# Mutating a minibinder against a Haloarculaceae NUDIX domain-containing protein

Target, a NUDIX domain-containing protein from Haloarculaceae: MTASDSRPASGPGPIYDPESLRDSDDVPFHEDTETVDETTLDRLEAMDDMAPVGVTDEDDETLVMQVTETCDWKIPAASVGPDDDFAATARRWVETNAGVAVELTAVEGVWRFEARSADSDRTAERYFVVFAASPAESRNADGEAVDIGWFTDLPADAVAVPGTDLFFD

Starting binder: MKEEKKEKKKEEIKKIKEEMKEELEEIRKEFRSKREKDGFAGFIYKMFEFFVIDKKLEKIKKVLSQ

A model of the two together, with the target as the first chain:
């Protein structure tokens, strides 16, 4: 059993339920609650959980993307369906939308957001699982749907989502 | 012919991106002050935009596949 005690350098495995990471010593688990109006609750219930991905290369530059010239730059963030693997979905999202093959290297954290209605007993919750990743090959701009860029500092007109600050100076 | 198909796909993708821009601007106006909050409190309102982006990207990928 000696080989099983060694922690190989490997990325995260499948993640179907972010609550399973609550028991992990390796992954920060963050919770936050906000009182919101009913319209915000409706939108939260209509969206998916998500997986932001910080893709950082050997030069310490991180991938951002822009879908239109007037959209703000942001790190990739995948929508994850209720039965889907967060890790596989995040990897495929980056590969298909940014054109960059990646290896996930870590789960940087899980954020659980709970919204409570100001006007009723309604609540909604959303999970965000933030991954770190590395390009599996040389960087390139193979994706046809979006513009990508690699930066050490977050561009001034970028949108920061949870986890964004983990990947920029 | 190959160039014609590529040019037609670029035009279709451009139209999808313009539709996305309009939808994002509507969401941003609706939640402008909330979206600008620092830290996690503002994050949620930005994620509504990501849902629109994801739906439009699915549409763009269909164009590119055919």
């Amino acid at each position: 059993m000696t080989a099983s005690d060694s922690r190989p350098a490997s990325g995260p495995g499948p993640i179907y339920d972010p609550e399973s990471l609550r028991d992990s010593d390796d992954v920060p688990f963050h919770e936050d609650t906000e009182t919101v109006d009913e319209t915000t609750l409706d939108r939260l219930e209509a969206m998916d959980d998500m997986a932001p991905v910080g893709v950082t290369d050997e030069d310490d530059e991180t991938l951002v993307m822009q879908v239109t010239e007037t959209c703000d730059w942001k790190i990739p963030a995948a929508s994850v369906g209720p039965d889907d693997d967060f890790a596989a979905t995040a990897r495929r999202w980056v590969e298909t939308n940014a054109g960059v093959a990646v290896e996930l290297t870590a789960v940087e954290g899980v954020w659980r957001f709970e919204a409570r209605s100001a006007d009723s007993d309604r609540t909604a919750e959303r999970y965000f699982v933030v991954f770190a990743a590395s390009p599996a090959e040389s960087r390139n701009a193979d994706g046809e749907a979006v513009d990508i860029g690699w930066f050490t500092d977050l561009p001034a007109d970028a949108v920061a989502v949870p986890g964004t600050d983990l990947f920029f100076d | 012919m190959k160039e014609e198909k590529k040019e037609k796909k670029k035009e279709e993708i451009k139209k999808i991106k313009e539709e996305m821009k309009e939808e994002l601007e509507e969401i941003r106006k609706e939640f402008r002050s909330k979206r600008e909050k620092d830290g996690f409190a503002g994050f949620i309102y930005k994620m509504f935009e990501f849902f629109v982006i994801d739906k439009k990207l699915e549409k763009i990928k269909k164009v590119l596949s055919q």

All structures and binding changes described here were predicted by computation, not measured.

## K17M/M47W

K17M/M47W performed about as well as the starting design in silico and was not kept. Binder K17 had hydrogen-bonded to the backbone of target V67 and A145, whereas methionine found no stable partner. At binder position 47, tryptophan retained target M47 and F128 and exchanged V161 for L44, M50 and R126. Gains and losses may have cancelled.

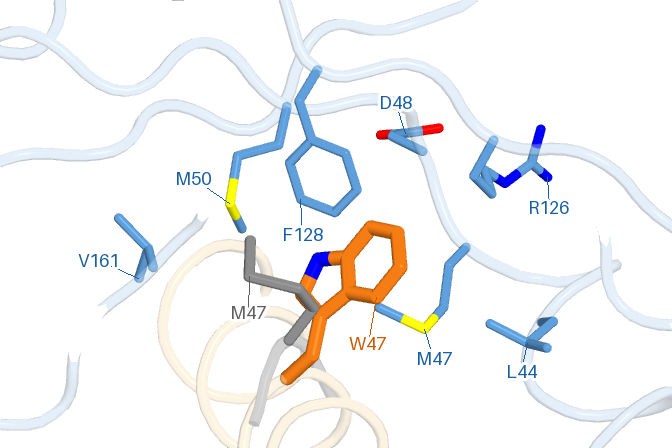
M47W, with the old side chain in gray, the new in orange, and target residues including L44, M47 and F128 in blue. Only one of the repeated predictions is pictured each time, with dashes for its possible hydrogen bonds; a bond that most other predictions lack is treated as absent in the text.

## K46P/F51A

The calculation had no clear preference between K46P/F51A and the start, which stayed in place. Proline, though usually awkward in a helix, kept the contact with target V159 and added K74. Alanine only grazed target M47, where binder F51 had rested, so that ring appeared dispensable in this setting.

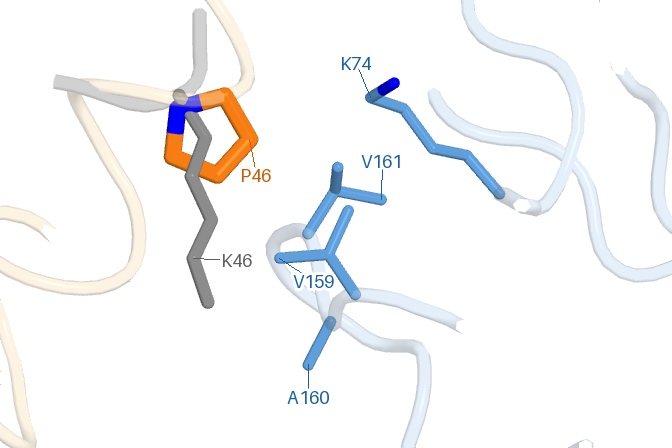
K46P beside target K74, V159, A160 and V161.

## F48I/L57H

F48I/L57H left the modelled interaction essentially unchanged and was set aside. The smaller isoleucine held target R43 and L44 but lost T40 and M47, while histidine kept target V67 and lost W93. A new salt bridge from binder E23 to target R43 may have offset the reduced packing.

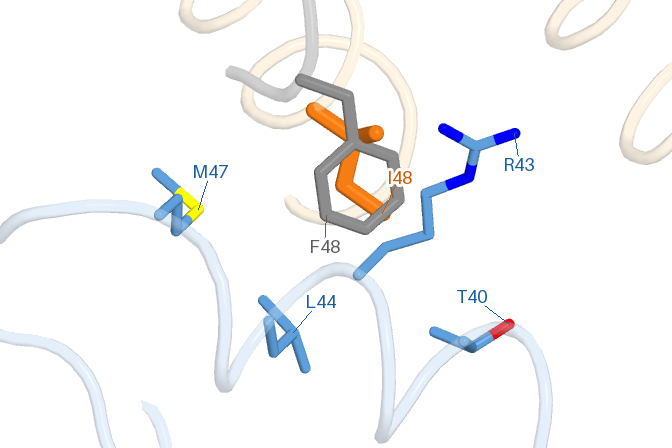
F48I with target T40, R43, L44 and M47.

## F40E/K61E

F40E/K61E was heavily disfavored by the calculation relative to the start. Binder F40 had lain against target D32 and F113, and binder K61 had just brushed target T96 and N97. The variant could not be placed reliably. Repulsion between the new E40 and target D32 was plausible, but neither mutation was tested alone.

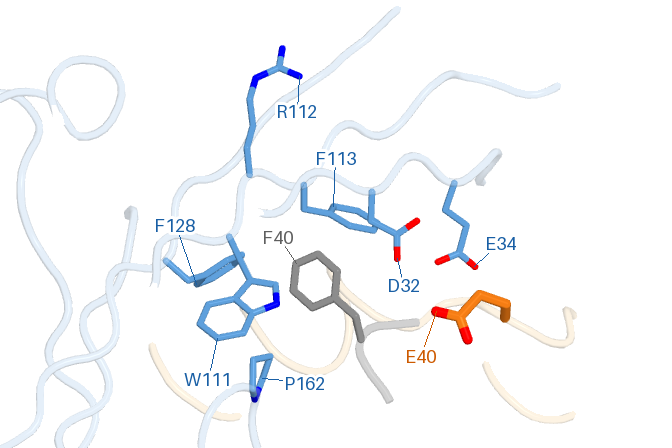
F40E laid onto the earlier pose, near target D32, E34 and F113.

## F40K/K46H

F40K/K46H came out level with the start in silico and was not adopted. Lysine made no lasting target contact, while histidine touched target V161 as well as V159. Losing the F40 ring was therefore tolerable here, which suggested that the previous variant had suffered from its added negative charge.

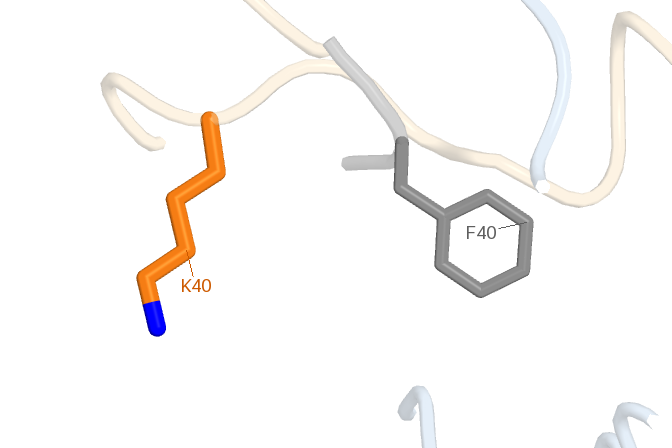
F40K, with the old binder laid onto the new pose and no target residue close enough to draw.

## F31Y/F50A

F31Y/F50A outperformed the start in silico and became the best design so far. Tyrosine gave up the contact that binder F31 had made with target R43. Alanine kept only target K74, releasing M50 and V161. Elsewhere, binder K55 formed a salt bridge with target D48, and binder M47 reached target P162. Removing a bulky ring may have let the second helix settle differently, although the two mutations were not separated.

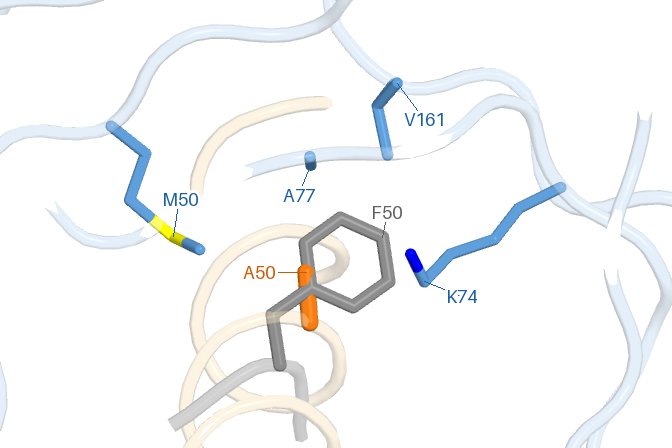
F50A among target M50, K74, A77 and V161.

## I44Y/K46Y

With I44Y/K46Y, the modelled interaction became much weaker than in the best design so far. Binder Y44 added target E34 and V36 to isoleucine's partners, L44 and F113, and binder Y46 spread from target V159 to A160 and V161. However, binder M47 lost target V161 and P162. The larger rings may have gained their contacts at the expense of neighboring packing.

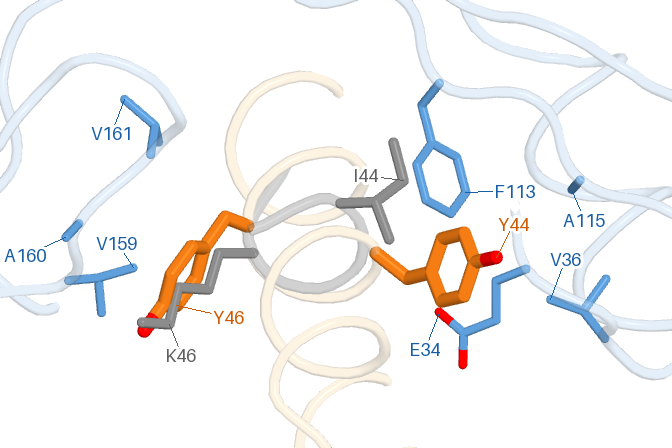
I44Y/K46Y with target E34, V36, F113 and V159 to V161.

## Y31L/F43N

Y31L/F43N underperformed the best design so far by a wide margin in silico. Leucine, replacing an unengaged tyrosine, scarcely reached target R43, and asparagine lost the contact between binder F43 and target P162. The binder shifted, and its E30 no longer paired with target R43. A small polar side chain probably could not replace the hydrophobic support of F43, though Y31L may have contributed.

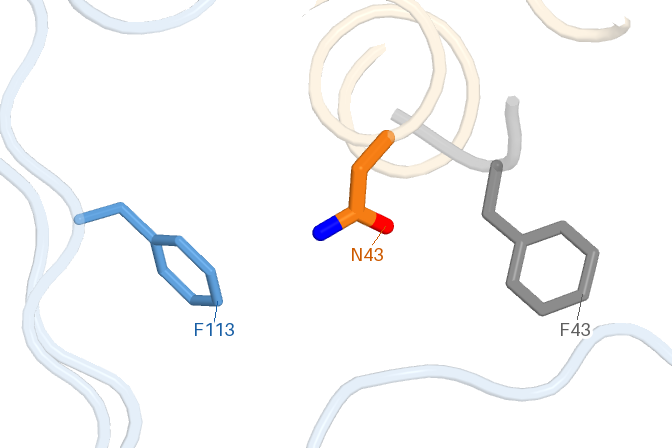
F43N near target F113, with the old binder laid onto the new pose.

## I44Y/F48L

The calculation strongly disfavored I44Y/F48L, and it was dropped. Tyrosine added target T40 and R43, while leucine kept target R43 but lost M47. Binder F40 also came away from target D32 and F113. This second setback involving I44Y suggested that tyrosine was too large for the site by target L44 and F113.

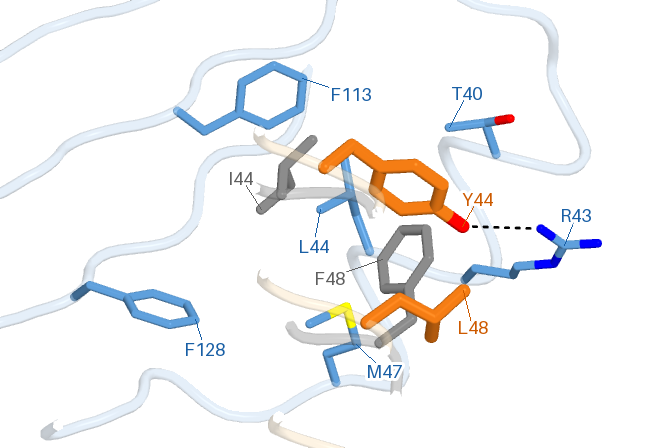
I44Y/F48L against target T40, R43, L44 and F113.

## K17Q/I60Y

K17Q/I60Y made little difference to the modelled interaction, so F31Y/F50A remained the best design so far. Glutamine touched target T68, as lysine had. Tyrosine reached target V67 and T68, whereas isoleucine had only skimmed A145. Binder D54 traded a hydrogen bond to the target S79 backbone for a salt bridge with target K74, with no evident net benefit.

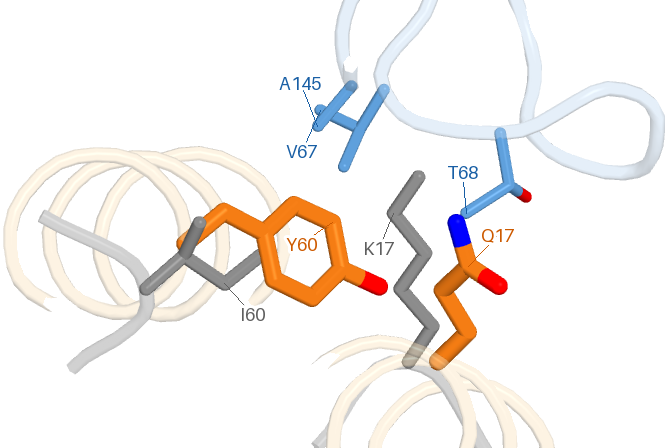
K17Q/I60Y near target V67, T68 and A145.

## R28K/F51L

R28K/F51L sharply weakened the modelled interaction and was discarded. Lysine lost arginine's marginal contact with target D72. Binder F51 had covered target A46, M47, D48 and M50, of which leucine retained only M47. Since F51A had been tolerated while binder F50 was present, the ring may have mattered more after F50A, although R28K could also have been responsible.

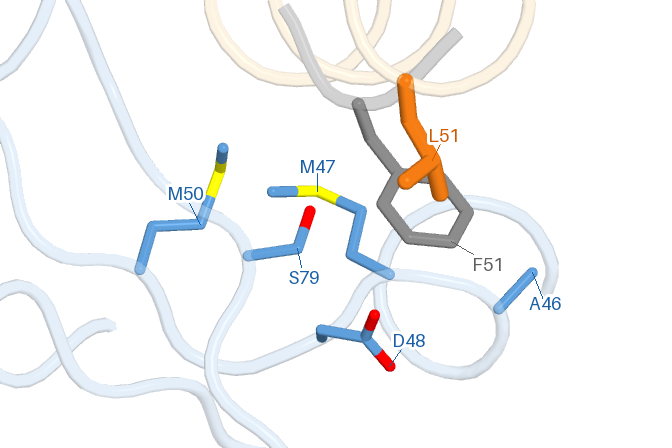
F51L facing target A46, M47, D48 and M50.

## I44D/F48K

In silico, I44D/F48K greatly underperformed the best design so far. No dependable binding arrangement emerged. Binder I44 had contacted target L44 and F113, and binder F48 had contacted target R43 and M47. Burying two charges against this largely hydrophobic surface was probably costly, and the lysine may also have repelled target R43.

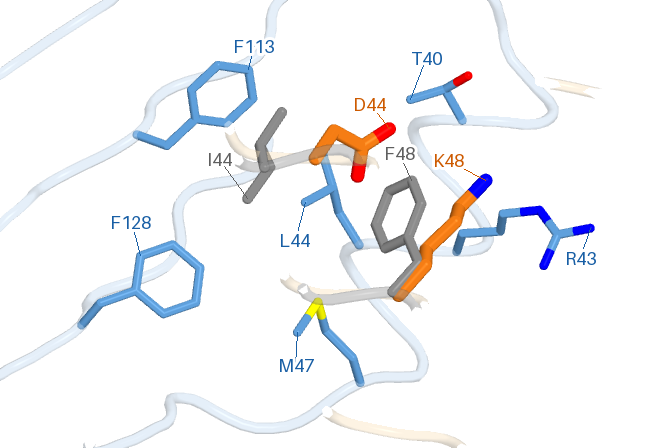
I44D/F48K laid onto the earlier pose, by target R43, L44, M47 and F113.

## M20L/K21E

M20L/K21E was favored by the calculation and joined F31Y/F50A in the best design so far. Leucine preserved methionine's contacts with target V67 and C71. Binder K21 had simply leaned on target T70, whereas glutamate hydrogen-bonded to both T68 and T70. A carboxylate is a good acceptor for threonine hydroxyls, making these bonds a plausible explanation, though K21E was not isolated.

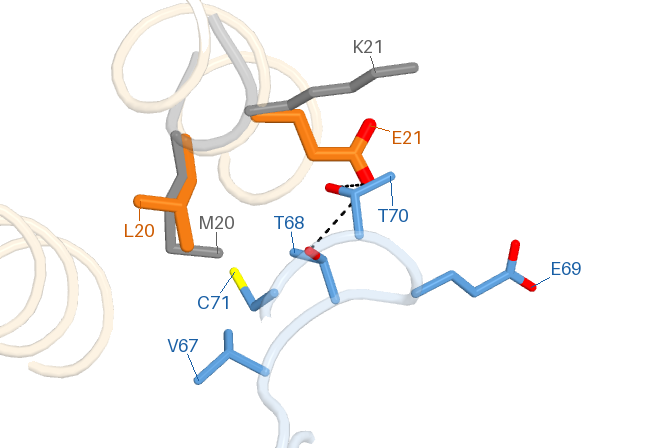
M20L/K21E along the target segment from V67 to C71.

## E21D/A50N

The modelled interaction got weaker with E21D/A50N, and neither mutation was kept. Aspartate preserved the hydrogen bonds to target T68 and T70. Asparagine kept alanine's contacts and added hydrogen bonds to target K74 and the A77 backbone, while binder L20 lost target C71. These contacts did not readily explain the decline.

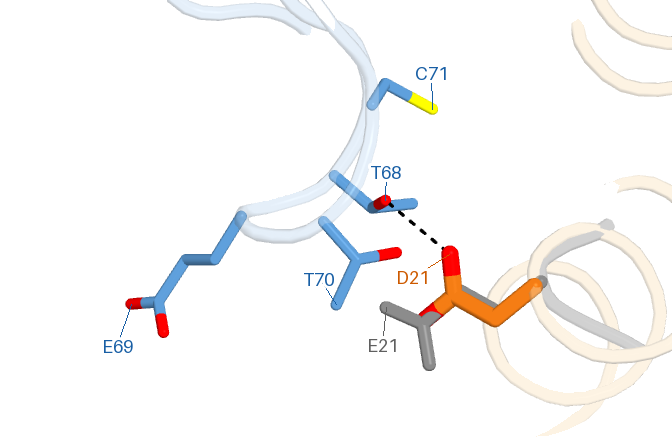
E21D beside target T68, E69, T70 and C71.

## F48L/F51Y

F48L/F51Y roughly matched the best design so far in silico and was not carried forward. Leucine retained target R43 and added M47. Tyrosine kept the ring's contacts with target M47, D48 and M50, reached S79 and hydrogen-bonded to the A46 backbone. Tolerance of F48L here pointed further toward I44Y as the problem in I44Y/F48L.

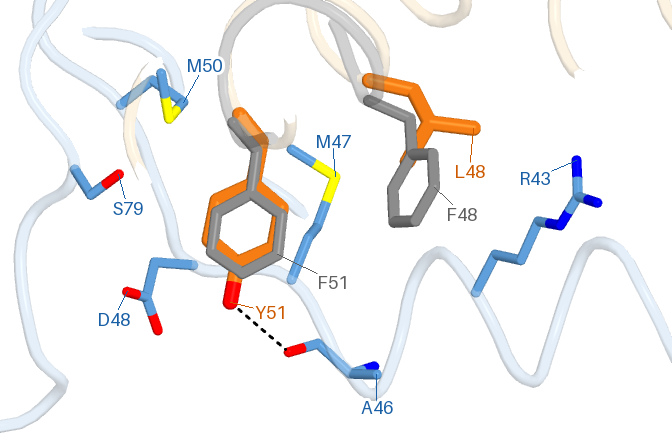
F48L/F51Y with target R43, A46, M47, D48 and M50.

## K46H/I53E

K46H/I53E outperformed the best design so far in silico, and both mutations were kept. Histidine touched target V159, as lysine had. Binder I53 had rested against target K74, whereas glutamate formed a salt bridge with it and also contacted target V67 and C71. Binder Y31 gained a hydrogen bond to target R43. The charge pair seemed the likelier contributor, but a role for histidine could not be excluded.

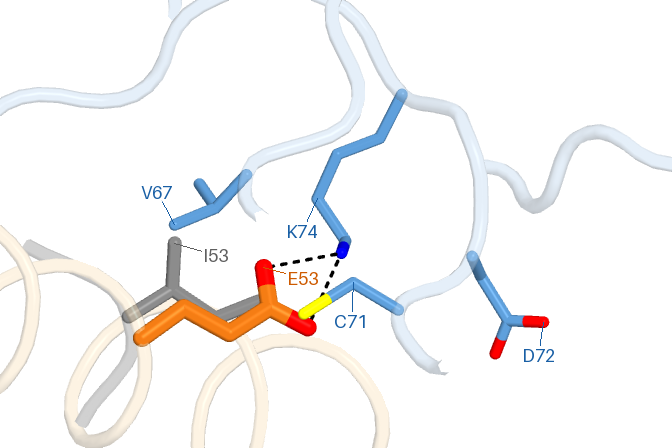
I53E among target V67, C71, D72 and K74.

## The final design and what the predictions favor

The best design overall carried M20L/K21E/F31Y/K46H/F50A/I53E and far outperformed the start in silico, with a confidently predicted interface.

Final binder: MKEEKKEKKKEEIKKIKEELEEELEEIRKEYRSKREKDGFAGFIYHMFEAFVEDKKLEKIKKVLSQ

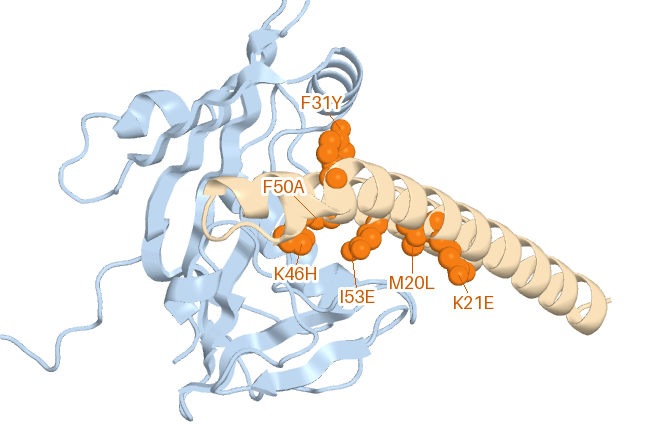
The final complex, with the target in pale blue, the binder in pale orange and side chains that differ from the start as orange spheres.

The predictions favored a hydrophobic face on the binder's second helix: F43 against target V161 and P162, a compact I44 against target F113 and F128, and M47 against target M50 and F128. Binder position 48 tolerated phenylalanine, isoleucine or leucine. The preferred designs combined a small alanine at binder position 50 with an aromatic ring at 51.

Around this core, the calculation favored matched polar partners. Binder E53 paired with target K74, binder K55 with target D48, and binder D54 hydrogen-bonded to target S79 and W93. On the first helix, binder L20 and E21 met the target loop at C71 and T70.

Because mutations came in pairs, the cautions remained inferences. On the binder, the predictions argued against tyrosine at 44, charges at 44 and 48, a small polar residue at 43, glutamates at 40 and 61 together, E21D with A50N, and removing the ring at 51 once position 50 was alanine.